# Exploring a minibinder's interface with a response regulator

The target is a response regulator with CheY-like receiver, AAA-type ATPase, and DNA-binding domains.

Target sequence: MPSAAPILTTTFRVGGAKPYVLLVDDHAPSLRQLHQVVKGAGHSCMVASSGAQAVSHCDLQRPQVIVTDLSMPNLDGRGLAHWIRARYPSVPLILMTGEILDPPTLASIRRTFTAVFRKPIDLERFLNCLDRLMPSERLLEPTLTYLPD

Starting binder sequence: SLSPEELRDRDSKALLLAAVLIEGLRKAGKTEKAARLAALRKKFQALAKAGEDRSAELRELMDVLAEEVSSPDSVLSESQKEFTRKFLAKNQ

Predicted starting complex, target first:
Amino acid sequence: MPSAAPILTTTFRVGGAKPYVLLVDDHAPSLRQLHQVVKGAGHSCMVASSGAQAVSHCDLQRPQVIVTDLSMPNLDGRGLAHWIRARYPSVPLILMTGEILDPPTLASIRRTFTAVFRKPIDLERFLNCLDRLMPSERLLEPTLTYLPD
Amino acid sequence: SLSPEELRDRDSKALLLAAVLIEGLRKAGKTEKAARLAALRKKFQALAKAGEDRSAELRELMDVLAEEVSSPDSVLSESQKEFTRKFLAKNQ
Repeated sequence: MPSAAPILTTTFRVGGAKPYVLLVDDHAPSLRQLHQVVKGAGHSCMVASSGAQAVSHCDLQRPQVIVTDLSMPNLDGRGLAHWIRARYPSVPLILMTGEILDPPTLASIRRTFTAVFRKPIDLERFLNCLDRLMPSERLLEPTLTYLPD
Repeated sequence: SLSPEELRDRDSKALLLAAVLIEGLRKAGKTEKAARLAALRKKFQALAKAGEDRSAELRELMDVLAEEVSSPDSVLSESQKEFTRKFLAKNQ
């Protein structure tokens, strides 16, 4: 699978590394399953099993989309959303949750998150959402130029 | 006095910052400090879930965060320090 040859004109990639989806879920089997689904749909992705790992990935490279299971009893999921919004106000956040949310809570969550999916996840709707948020295909040619960090 | 939502947001930020610091300490080989902070975080989280008084635990956590942000050898990245400083300022 040749990556659209970012290598062929590679010396001049604008924005640096390849766009990716960051998947955050502290339940390892669910994270592995989601990772395989997203990769199978053709998206580059990285995984984080905690909010701290997610912050580390973001510090290394801005993700294009973040998908998080912040229905976590660990209470740090709201903190991650706040951190992301402070650092990357335009990065789409997708929430996956097993919780039933009352309308006021859901309205509040929708102000922070671009999309909310209840478990069990409708994979077709989820992948369609990702496709709209990720670049269609390519690398930006002649994108070469380097830009500020 | 903070609203219930403001308390949840505060607690969630505190828990994230503790987790970030624990991870940085472990990567730097400061495992004993990381373990003490992990125990504090676990206790804070349990109290927060129970809706119980956690003022002492929050203060201890904030003191640890403040010390780390001020250290020239901090394990936190600049973006992590910036978010930590904002958290500390808002909650002191």

All structures and outcomes here are computed predictions, not measurements, and real binding may differ.

## The first helix, the fourth helix and its adjoining loop

Problem: With the starting design as the template, what comes of changing leucine 16 to phenylalanine in the binder's first helix?

Solution: The prediction is essentially unchanged. Leucine lies against the target's Gly51, Val55, Gly79 and Trp83, while the ring trades the first two for Leu75 and Leu80. Binder Glu23 gains a hydrogen bond to target Ser50, but binder Ser12, Leu15 and Val20 lose contacts, so the effects may cancel. The template stays.

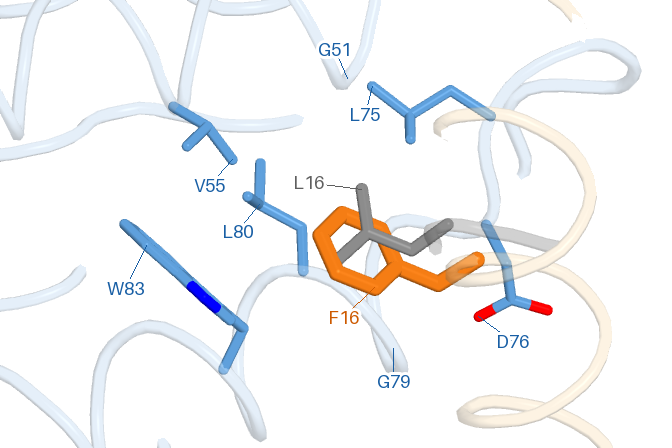
Leucine 16 to phenylalanine, with the old side chain gray, the new one orange, and target residues including Gly79 and Trp83 blue. Dashes in these pictures mark polar contacts in a single prediction; a bond that most other predictions lack is treated as absent in the text.

Problem: What happens on changing phenylalanine 83 to leucine in the binder's fourth helix?

Solution: A large predicted loss follows. Phenylalanine rests against the target's His82, Trp83 and Ala86, and with leucine the binder cannot be placed reliably. A smaller, branched side chain probably cannot match the ring's fit to this aromatic patch.

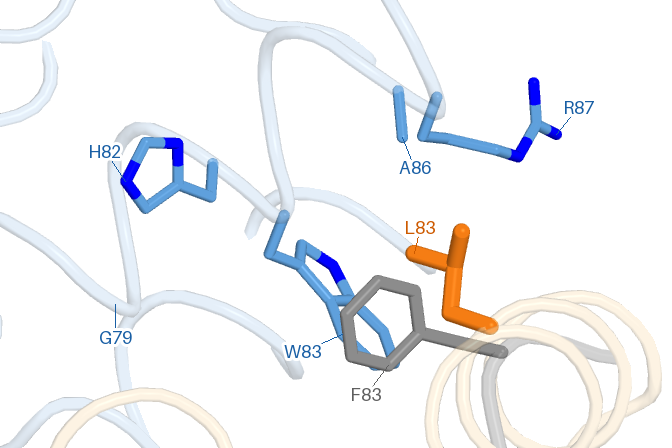
Phenylalanine 83 to leucine beside target His82, Trp83 and Ala86.

Problem: How does that helix respond to changing glutamine 80 to glutamate and phenylalanine 83 to tyrosine?

Solution: This candidate takes a large predicted loss and has no dependable bound arrangement. In the template, Gln80 touches target Val55 and hydrogen bonds to target Asp59. Glutamate could repel that aspartate, and tyrosine's hydroxyl could fit poorly near target Trp83 and Ala86, but the two effects cannot be separated.

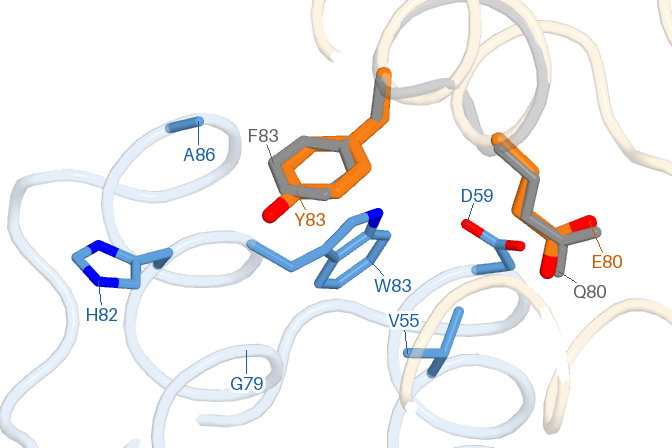
Glutamine 80 to glutamate and phenylalanine 83 to tyrosine, laid onto the template's pose near target Asp59, His82 and Trp83.

Problem: What about lysine 27 to glutamate in the first helix, with serine 77 to asparagine in the loop?

Solution: The pair brings a large predicted loss. Binder Lys27 only grazes target Ser56, while binder Ser77 hydrogen bonds to target Asp59. The candidate's placement is too uncertain for new contacts to explain the result, though the charge reversal may be unwelcome near that aspartate.

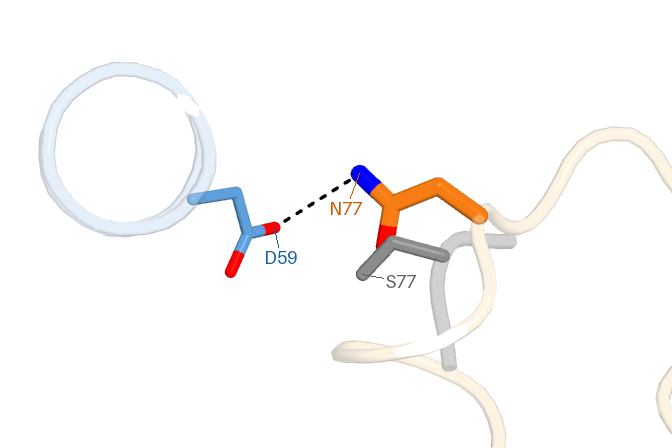
Serine 77 to asparagine beside target Asp59.

Problem: How does the binder fare on changing leucine 16 to asparagine and, in its second helix, lysine 49 to arginine?

Solution: The predicted loss is large, and no trustworthy complex emerges. Binder Lys49 merely brushes target Pro73, whereas binder Leu16 covers the nonpolar surface around target Val55 and Trp83. Burying a polar amide there seems the likelier cause, although neither replacement is tested alone.

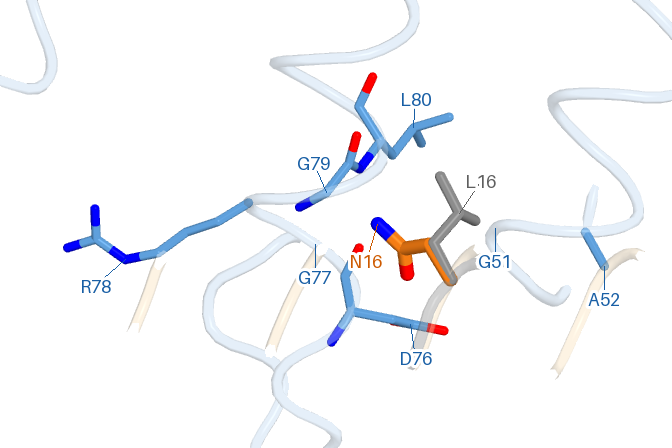
Leucine 16 to asparagine, laid onto the template's pose near target Gly51, Gly79 and Leu80.

## The surface from target Ser50 to His82 and Trp83

Problem: What results from changing lysine 13 to isoleucine together with leucine 16 to phenylalanine, both in the first helix?

Solution: This is a predicted gain, and the candidate becomes the template. Ile13 leans on target His82, as lysine does, and Phe16 meets target Gly51, Leu75, Gly79, Leu80 and Trp83. Binder Glu23 gains a hydrogen bond to target Ser50, while binder Ser12, Val20 and Gln80 give up contacts. Since Phe16 alone is neutral, isoleucine probably supplies the benefit, perhaps as a firmer, uncharged surface for the histidine.

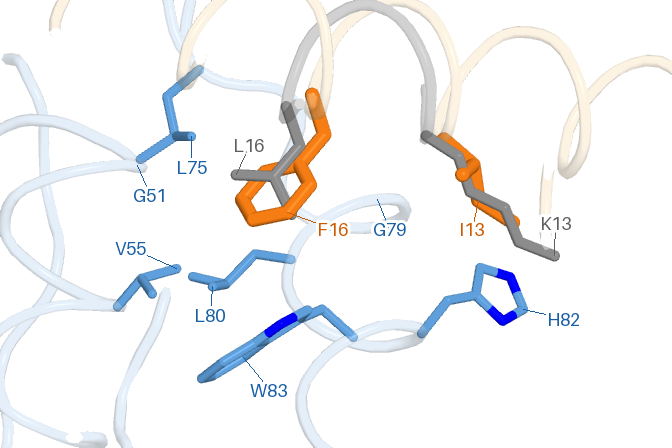
Lysine 13 to isoleucine and leucine 16 to phenylalanine near target Gly79, His82 and Trp83.

Problem: In this new template, what is the effect of changing phenylalanine 83 to leucine?

Solution: Again there is a large predicted loss. Without the ring against target His82, Trp83 and Ala86, the binder finds no convincing position. The first-helix replacements apparently cannot compensate for it.

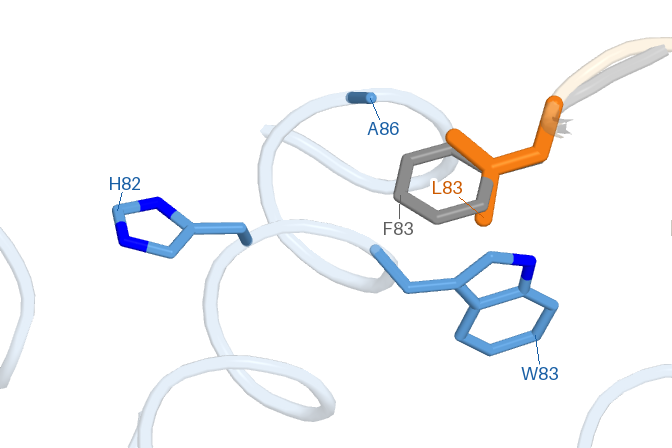
Phenylalanine 83 to leucine, with target His82, Trp83 and Ala86.

Problem: What does changing phenylalanine 16 to methionine do?

Solution: It produces a predicted loss. Methionine keeps target Gly79, Leu80 and Trp83 but exchanges Gly51 and Leu75 for Asp76. Binder Val20 and Gln80 recover their contacts with target Val55 and Asp59, while binder Glu23 loses its hydrogen bond. The flexible chain may fill this site less snugly.

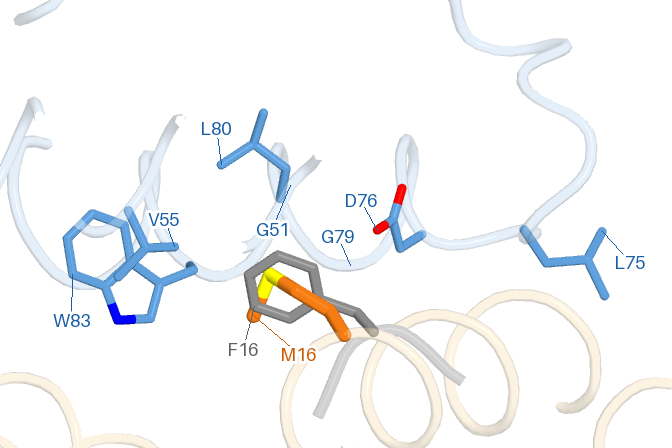
Phenylalanine 16 to methionine among target Gly51, Asp76, Gly79 and Trp83.

Problem: How does the first helix take changing isoleucine 13 to leucine and glutamate 23 to tryptophan?

Solution: A large predicted loss results, leaving the bound geometry uncertain. In the template, Ile13 contacts target His82, and Glu23 lies on target Ala52 while hydrogen bonding to target Ser50. Bulky tryptophan may crowd that spot, or leucine's different branching may suit the histidine less well. Either could be responsible.

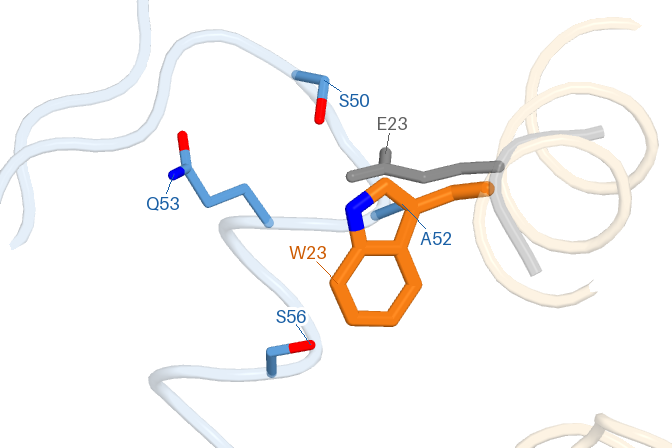
Glutamate 23 to tryptophan near target Ser50, Ala52 and Gln53.

## The region of target Arg78 and the binder's periphery

Problem: Early in the first helix, what follows from changing arginine 8 to lysine and serine 12 to glycine?

Solution: Together they give a predicted gain, and both enter the template. Lys8, like arginine, holds a positive charge against target Arg78. Ser12 hydrogen bonds to target Asp76 and rests on Arg78, whereas glycine only skims those residues and target Leu75 and Gly79. Binder Ser79 also loses its hydrogen bond to target Asp59. These contacts do not explain the gain, and neither replacement can be credited alone.

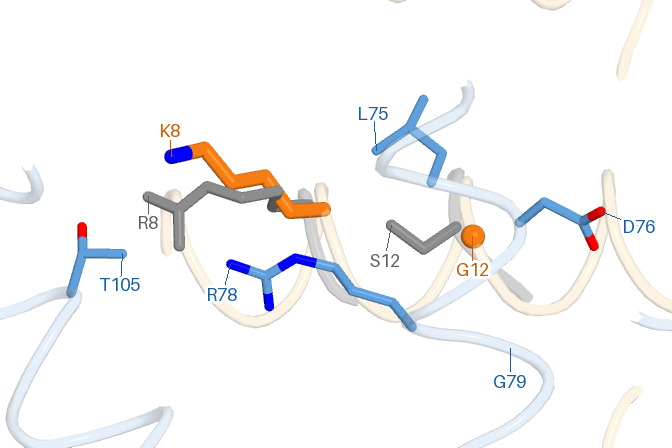
Arginine 8 to lysine and serine 12 to glycine near target Asp76, Arg78 and Gly79.

Problem: What comes of changing glutamine 45 to asparagine in the second helix and serine 77 to asparagine in the loop?

Solution: The prediction holds level, so the template is retained. Binder position 45 shifts its faint contact from target Pro73 to Asn74 and Leu75. Asn77 hydrogen bonds to target Asp59, which serine only brushes in this template. Its tolerance here suggests, without proving, that Glu27 drives the loss when paired with it.

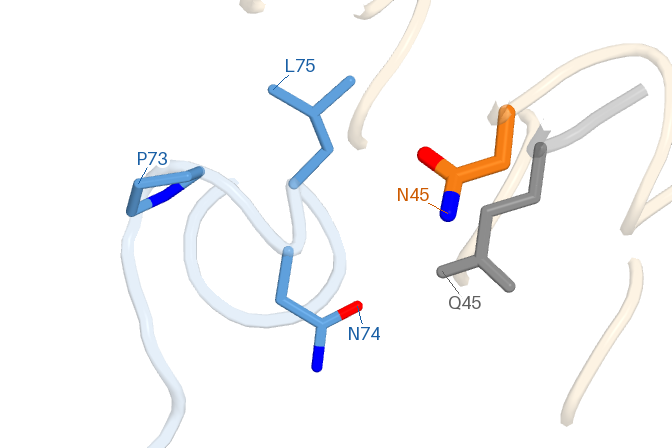
Glutamine 45 to asparagine near target Pro73, Asn74 and Leu75.

Problem: What happens at the binder's C-terminus on changing glutamine 92 to asparagine?

Solution: Neither gain nor loss is predicted, and the replacement is not kept. Neither side chain makes lasting contact with the target, which probably explains the indifference.

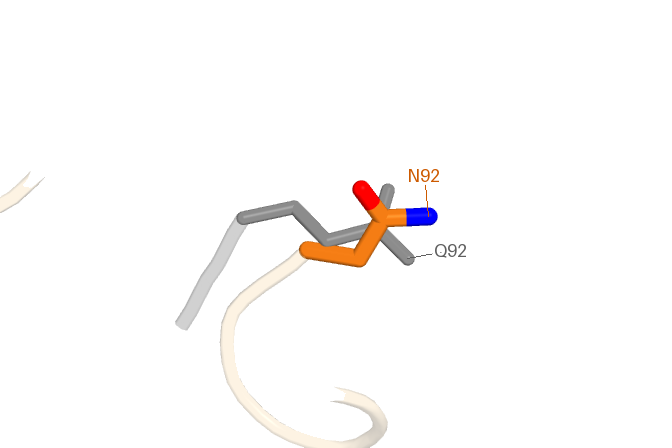
Glutamine 92 to asparagine, with no target residue near enough to draw.

## Side chains facing target His82, Asp59 and Val55

Problem: How does changing isoleucine 13 to alanine affect the design?

Solution: It causes a large predicted loss. Isoleucine presses against target His82, but alanine only just reaches target Gly79. Binder Ser79 regains its hydrogen bond to target Asp59 without rescuing the candidate, suggesting that covering the histidine matters more.

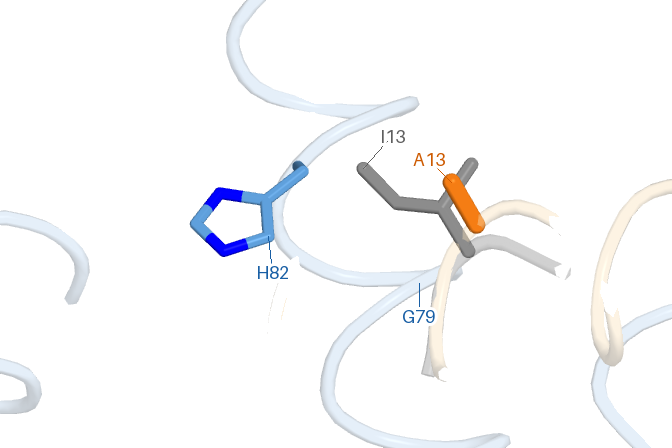
Isoleucine 13 to alanine beside target Gly79 and His82.

Problem: What is the result of changing glutamine 80 to arginine in the fourth helix?

Solution: The candidate shows a predicted loss. In the current template, glutamine both touches target Val55 and hydrogen bonds to target Asp59. Arginine makes a salt bridge with Asp59 but leaves Val55, so fit may count for more here than opposite charges.

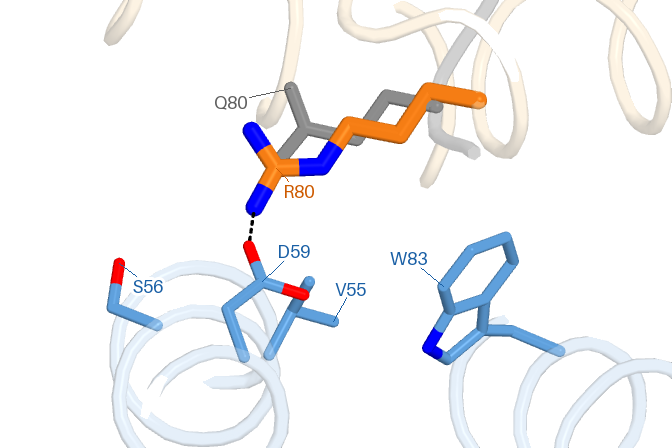
Glutamine 80 to arginine near target Val55 and Asp59.

Problem: With binder Lys8, Gly12 and Ile13 in place, what does changing phenylalanine 16 to leucine do?

Solution: It yields a predicted gain and is carried forward. Leucine gives up target Leu80 but keeps Gly51, Val55, Gly79 and Trp83. Binder Val20 returns to target Val55, and binder Ser77 and Ser79 hydrogen bond to target Asp59. The smaller side chain may let these residues settle closer. Because leucine and phenylalanine tie in the starting design, the advantage seems to depend on their neighbors.

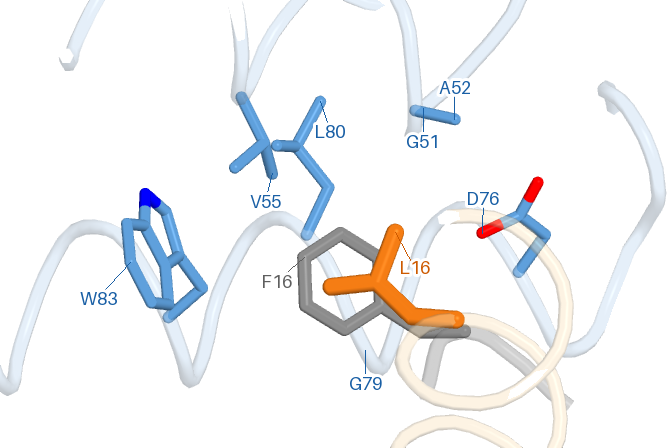
Phenylalanine 16 to leucine among target Gly51, Val55, Gly79 and Trp83.

## The whole interface

This last candidate is the best overall, a large predicted gain over the start. It carries arginine 8 to lysine, serine 12 to glycine and lysine 13 to isoleucine.

Final binder sequence: SLSPEELKDRDGIALLLAAVLIEGLRKAGKTEKAARLAALRKKFQALAKAGEDRSAELRELMDVLAEEVSSPDSVLSESQKEFTRKFLAKNQ

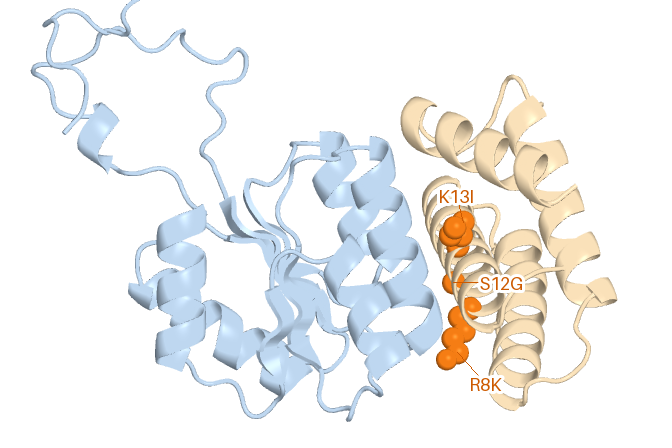
The final complex, with the target pale blue, the binder pale orange, and side chains that differ from the start as orange spheres.

The predictions favor a binder built around hydrophobic contacts: isoleucine at 13 against target His82, leucine at 16 over target Gly51, Val55, Gly79 and Trp83, and phenylalanine at 83 against target His82, Trp83 and Ala86. Binder Lys8 and Gly12 are favored as a pair.

Around this center, they favor neutral hydrogen-bonding side chains facing target Asp59, supplied by binder Gln80, Ser77 and Ser79. The final model also has salt bridges from binder Glu5 and Asp9 to target Arg78, and from binder Arg41 to target Asp76, though no candidate tests them.

The predictions argue against alanine at binder position 13, methionine at 16, arginine at 80 and leucine at 83. Leu13, Asn16, Trp23, Glu27, Arg49, Glu80 and Tyr83 appear in the binder only in losing pairs, so the case against each is less certain.